Minibinder design against a bacterial heme-binding protein

The site on this bacterial heme-binding protein posed a mixed chemical problem. Aromatic and aliphatic side chains lay among serines, an arginine and backbone polar groups, spread over helices and loops. A binder had to cover the greasy surface without leaving buried polar groups unpaired.

Target sequence: MTWNQAVVTFIALGAATLSNLQSASALDMKPVLPTKLATKAAVEALETCKNKGYSVTATVIEPNGTILVTLREQEAGPHTIENSFNKAYTVSSFGRISGFSSTNQLINASKGKNAIGAFPLPAAPLYGLSYSDGGLSINSNGQLIGAIGVSGSKSGGIDNECAQAGLQTIQDDLD

Starting 76-residue minibinder: SLQEKAVEKMLKRMGKSKEEREAYQKTLRKVLAAHKKVGGNFKKLSDSAKFALSSFIIMAEQNGEKEAAALLTAMV

Every structure and every effect on binding described here was a computational judgment of a modelled interface, not a measurement. Each design was made from the parent sequence, meaning the best one so far. Target residues are labelled as such, and all others belong to the binder.

1. Variant Val31Met showed essentially no change in predicted affinity. Val31, in helix 2, had made no steady contact, and the longer methionine only grazed target Ile116, apparently too lightly to matter. Valine was retained.

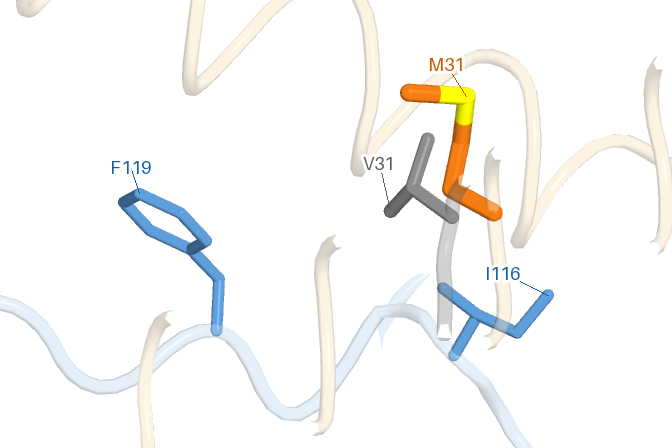
Val31Met is shown with target Ile116 and Phe119, with the old side chain gray, the new one orange and target residues blue. Throughout, dashed lines are the polar contacts of just the one model drawn; the description keeps to bonds found in a majority of the models.

2. With Asp47Tyr and Glu61Trp, predicted binding weakened sharply. In helix 3, Asp47 had rested against target Phe100 and Ala109, while Glu61 had formed a salt bridge with target Arg96. The discarded variant could not be placed reliably on the target, so lost charge and added bulk remained only possible causes.

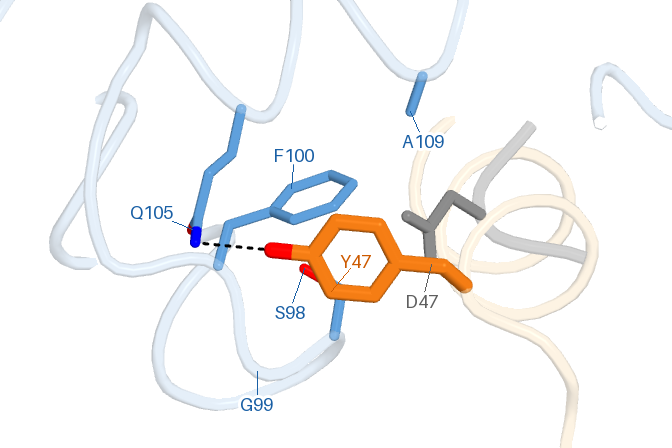
Asp47Tyr is shown with target Phe100, Gln105 and Ala109.

3. Phe51Met with Ser55Phe was expected to improve binding. In helix 3, Met51 kept the old ring's contacts with target Phe94, Phe100, Leu106, Ala109, Ser110 and Tyr131, but gave up target Leu121. Where Ser55 had only brushed the surface, Phe55 lay against target Leu121 and Leu126, although Gln62 lost touch with the latter. Fuller hydrophobic coverage may have explained the gain, and the pair entered the parent sequence together.

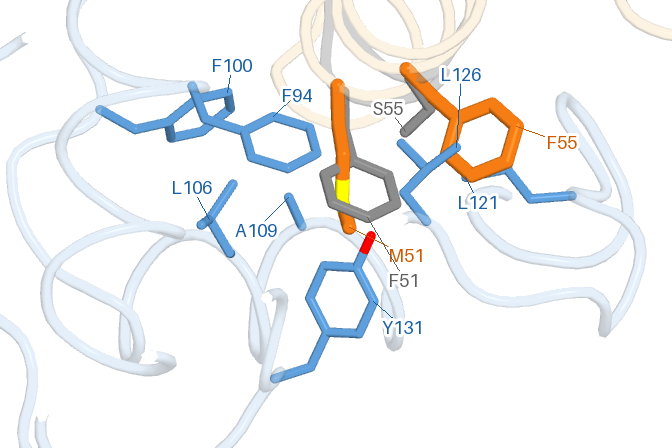
Phe51Met and Ser55Phe are shown with target Phe94, Phe100, Leu121 and Leu126.

4. The Thr27Met and Gln62Leu variant was predicted to be a far weaker binder than the parent sequence. In helix 2, residue 27 traded target Phe119 and Pro120, including a hydrogen bond to the proline's backbone, for target Ile116. Leu62 lost glutamine's hydrogen bond to the backbone of target Tyr127. Removing both polar anchors plausibly did the damage, and neither substitution was kept.

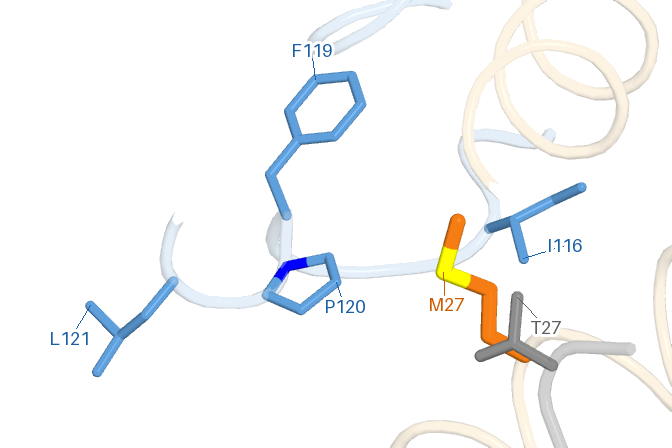
Thr27Met is shown with target Ile116, Phe119 and Pro120.

5. Phe42Tyr with Phe55Asn gave a large loss in predicted affinity and was dropped. Loop residue 42 still met target Ser98. Asn55 found target Phe94 and Phe119 and hydrogen-bonded to target Tyr131, but left target Leu121 and Leu126. Ser54 also lost its hydrogen bond to target Ser98. The new polar contact apparently could not repay these losses.

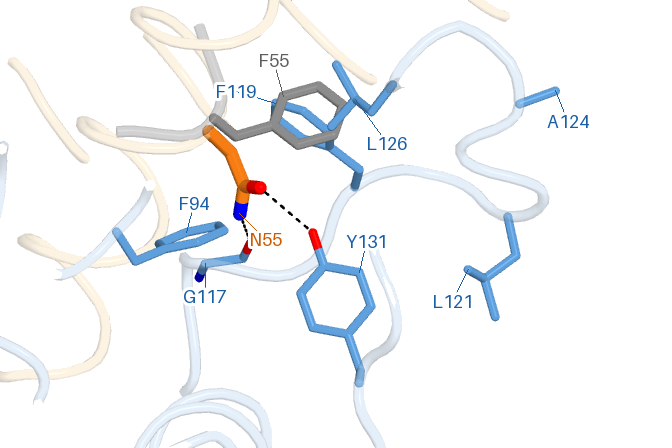
Phe55Asn is shown with target Phe94, Leu121, Leu126 and Tyr131.

6. Variant Glu61Tyr, modelled against the target, lost affinity. The salt bridge to target Arg96 disappeared, and tyrosine found no stable partner. Ile58 also slipped from target Leu126, and Val76 from target Ile97. This single substitution suggested that the charge pair mattered, and Glu61 stayed.

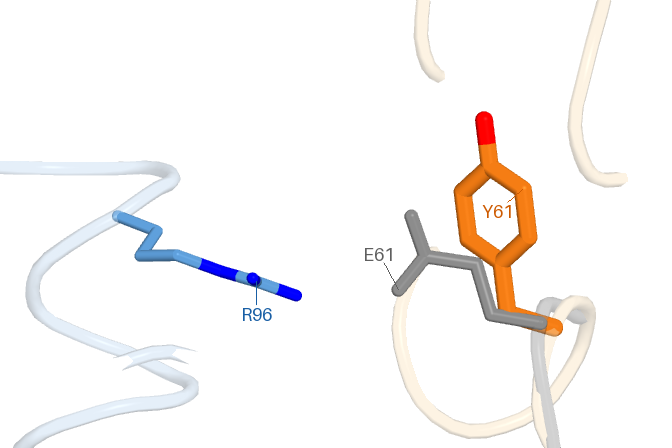
Glu61Tyr is shown with target Arg96.

7. With Ile57Asp and Glu61Leu, computed binding fell steeply. No reliable bound arrangement emerged, and the pair was rejected. In helix 3, Ile57 had leaned on target Ile97, so the design put a charge at a nonpolar contact while removing the partner of target Arg96. Either could have hurt.

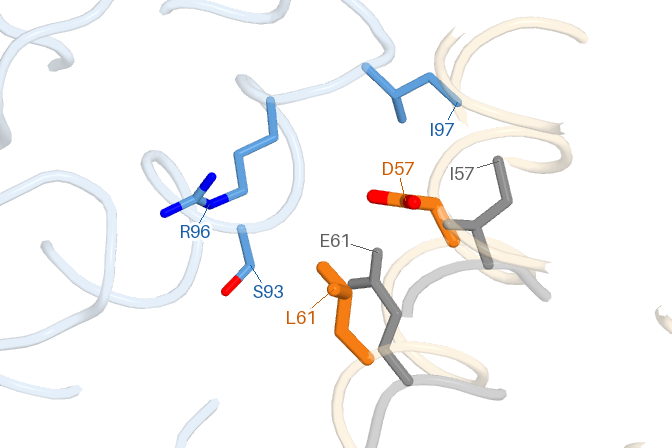
Ile57Asp and Glu61Leu are shown with target Ser93, Arg96 and Ile97.

8. Ala23Glu with Met51Val was expected to weaken binding. Residue 23, in helix 2, had no lasting target contact in either form. Of methionine's partners, Val51 reached only target Phe100 and Leu106, suggesting that the short, branched side chain underfilled the pocket. The parent sequence stood.

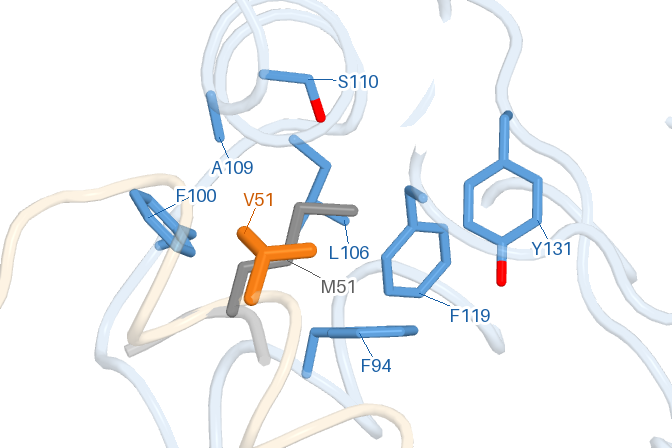
Met51Val is shown with target Phe94, Phe100, Leu106 and Tyr131.

9. The Ile58Lys and Gln62Trp variant was modelled as much the weaker binder and set aside. In helix 3, Ile58 had nestled among target Ser93, Phe94, Ile97 and Leu126, a likely poor setting for a charge. Tryptophan removed the amide that had bonded to target Tyr127. Without a trustworthy model of the complex, the new contacts were unknown.

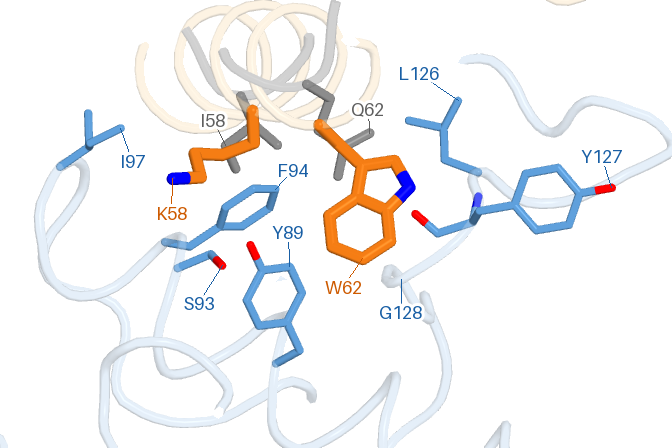
Ile58Lys and Gln62Trp are shown with target Phe94, Ile97, Leu126 and Tyr127.

10. Phe42Leu with Gln62Ser led to a predicted affinity loss and was not kept. Leu42 left target Ser98 and merely skimmed target Ile97. Ser62 lost target Tyr127, presumably for lack of reach. A new backbone hydrogen bond between Lys50 and target Ser98 did not appear to compensate.

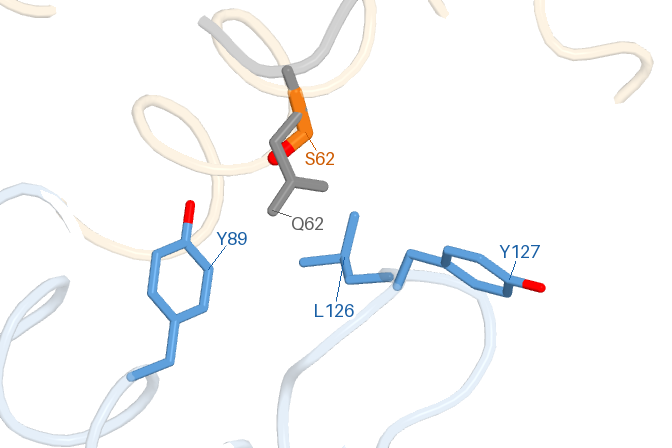
Gln62Ser is shown with target Tyr89, Leu126 and Tyr127.

11. Variant Gln62Glu showed a loss in computed affinity. Glutamate gave up the hydrogen bond and packing with target Tyr127 and made only glancing contact with target Tyr89. It matches glutamine in size but normally cannot donate a side-chain hydrogen bond, which suggested that the neutral amide was important. Gln62 remained.

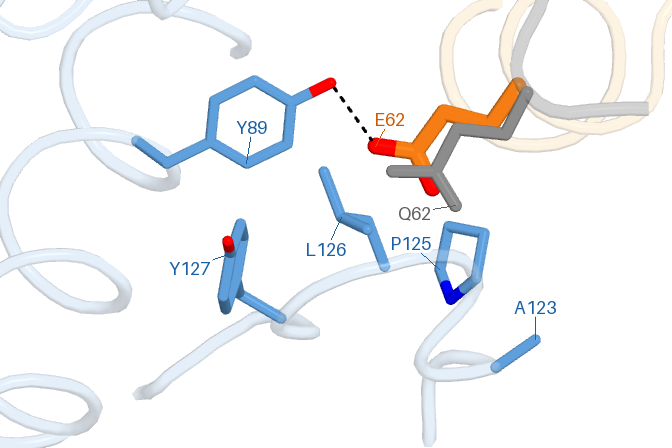
Gln62Glu is shown with target Tyr89, Leu126 and Tyr127.

12. With Ala49Leu and Phe55Ser, predicted binding weakened greatly. Residue 49, in helix 3, moved from target Phe119 to target Ile116. Ser55 met target Phe94 and Phe119 but abandoned target Leu121 and Leu126, as asparagine had. Uncovering those leucines was a plausible cost, though Leu49 may have contributed. Both substitutions were discarded.

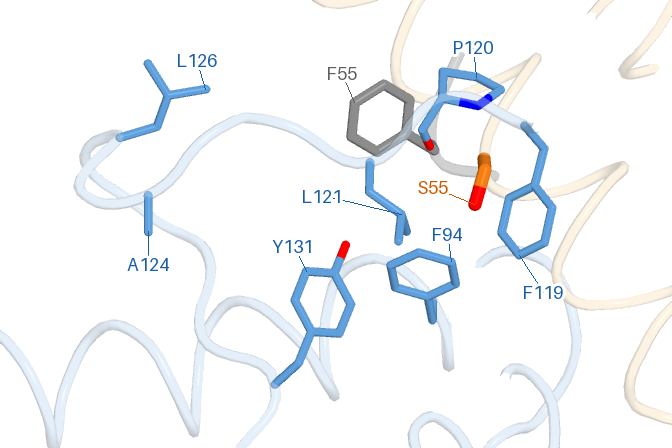
Phe55Ser is shown with target Phe94, Phe119, Leu121 and Leu126.

13. Ala23Glu alone was expected to improve binding, and it joined the parent sequence. Glu23 made no steady target contact to explain the gain. Elsewhere, Lys50 gained a backbone hydrogen bond with target Ser98 and Phe55 reached target Phe94, while Val76 left target Ile97. The result pointed to Met51Val as the liability in design 8.

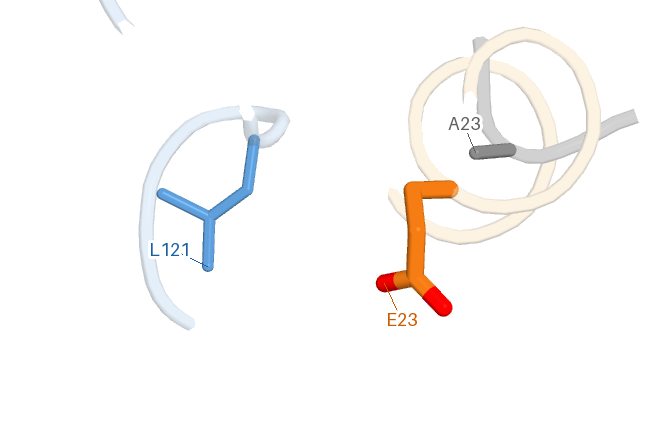
Ala23Glu is shown with target Leu121.

14. The Lys50Tyr and Gln62Met variant was predicted to bind far more weakly than the new parent sequence. In helix 3, Lys50 had lain along target Phe100, and Gln62 had bonded to the backbone of target Tyr127. Losing the amide fitted earlier results, but the complex was too uncertain to interpret. Neither substitution was carried forward.

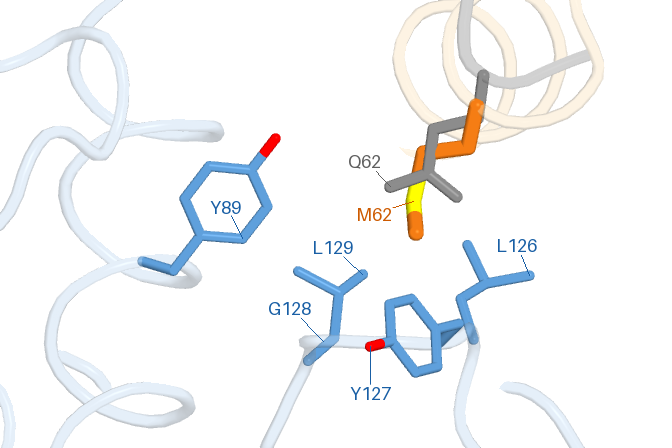
Gln62Met is shown with target Tyr89, Leu126 and Tyr127.

15. Phe56Val brought a large predicted affinity loss and was rejected. Phe56, in helix 3, had no persistent target contact, whereas valine touched target Phe119. Meanwhile, Thr27 lost a hydrogen bond to the backbone of target Ala118. The ring may have supported the binder's own fold, although the contacts did not establish this.

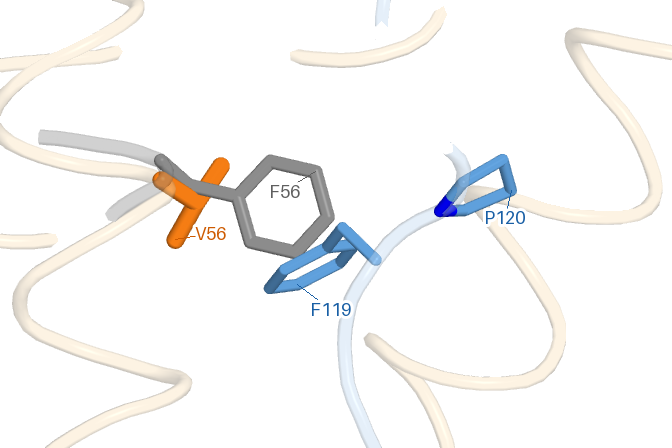
Phe56Val is shown with target Phe119 and Pro120.

16. The variant combining Ala49Phe and Lys50Phe showed a steep loss in modelled affinity. Phe49 scarcely met target Ile116, against which alanine had fitted. Phe50 still touched target Ser98 and Phe100 but lost the backbone hydrogen bond, and Phe42 parted from target Ser98. The added rings may have unseated helix 3, and both were dropped.

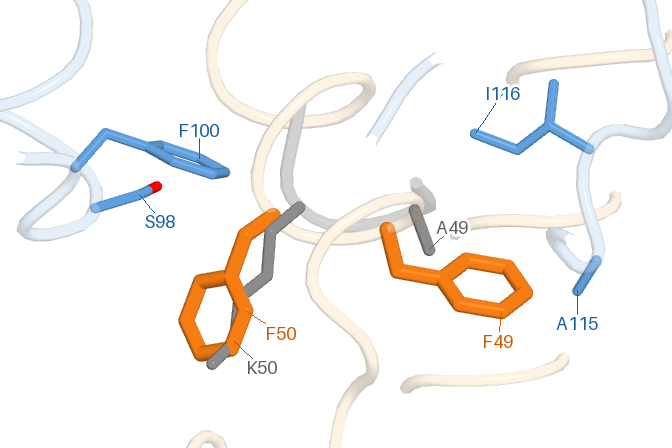
Ala49Phe and Lys50Phe are shown with target Ser98, Phe100 and Ile116.

17. With Phe55Tyr and Ala70Glu, predicted binding improved, and both were kept. Tyr55 retained target Phe94 and Leu126, exchanged target Phe119 and Pro120 for target Leu121 and Pro122, and hydrogen-bonded to the backbone of target Pro122. Residue 70, in helix 4, had no steady contact before or after. The new hydroxyl offered the likelier explanation, but was not tested alone.

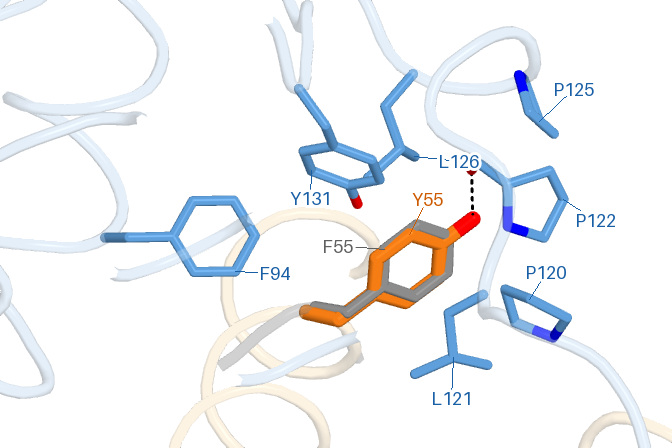
Phe55Tyr is shown with target Phe94, Leu121, Pro122 and Leu126.

Design 17 was the best overall, with a confidently modelled interface and far better predicted binding than the start. It carried Ala23Glu, Phe51Met, Ser55Tyr and Ala70Glu.

Final sequence: SLQEKAVEKMLKRMGKSKEEREEYQKTLRKVLAAHKKVGGNFKKLSDSAKMALSYFIIMAEQNGEKEAAELLTAMV

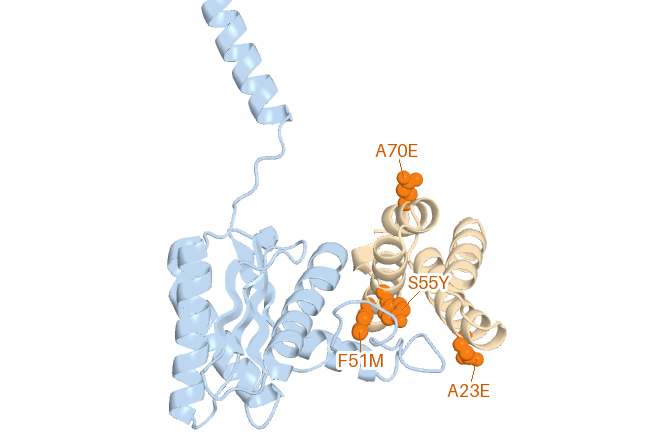
The final complex is shown with the target pale blue, the binder pale orange and the side chains that differ from the start as orange spheres.

The predictions favored a helix 3 with a hydrophobic center and well-placed polar groups. Position 51 suited a long nonpolar side chain, such as methionine, spanning target Phe94, Phe100, Leu106 and Tyr131. Position 55 suited an aromatic ring against target Leu121 and Leu126, with tyrosine also bonding to the target backbone. Ile57 and Ile58 covered target Ile97. Around this center, the favored designs paired Ser54 with target Ser98, Glu61 with target Arg96 and Gln62 with the backbone of target Tyr127. Phe56 and Glu23 were preferred despite having no steady target contact.

The predictions disfavored valine at 51 or 56 and every design that replaced Glu61 or Gln62. Small polar residues at 55, charges at 57 or 58, methionine at 27 and bulky replacements at 47, 49 or 50 also fared poorly, though that evidence came only from paired substitutions.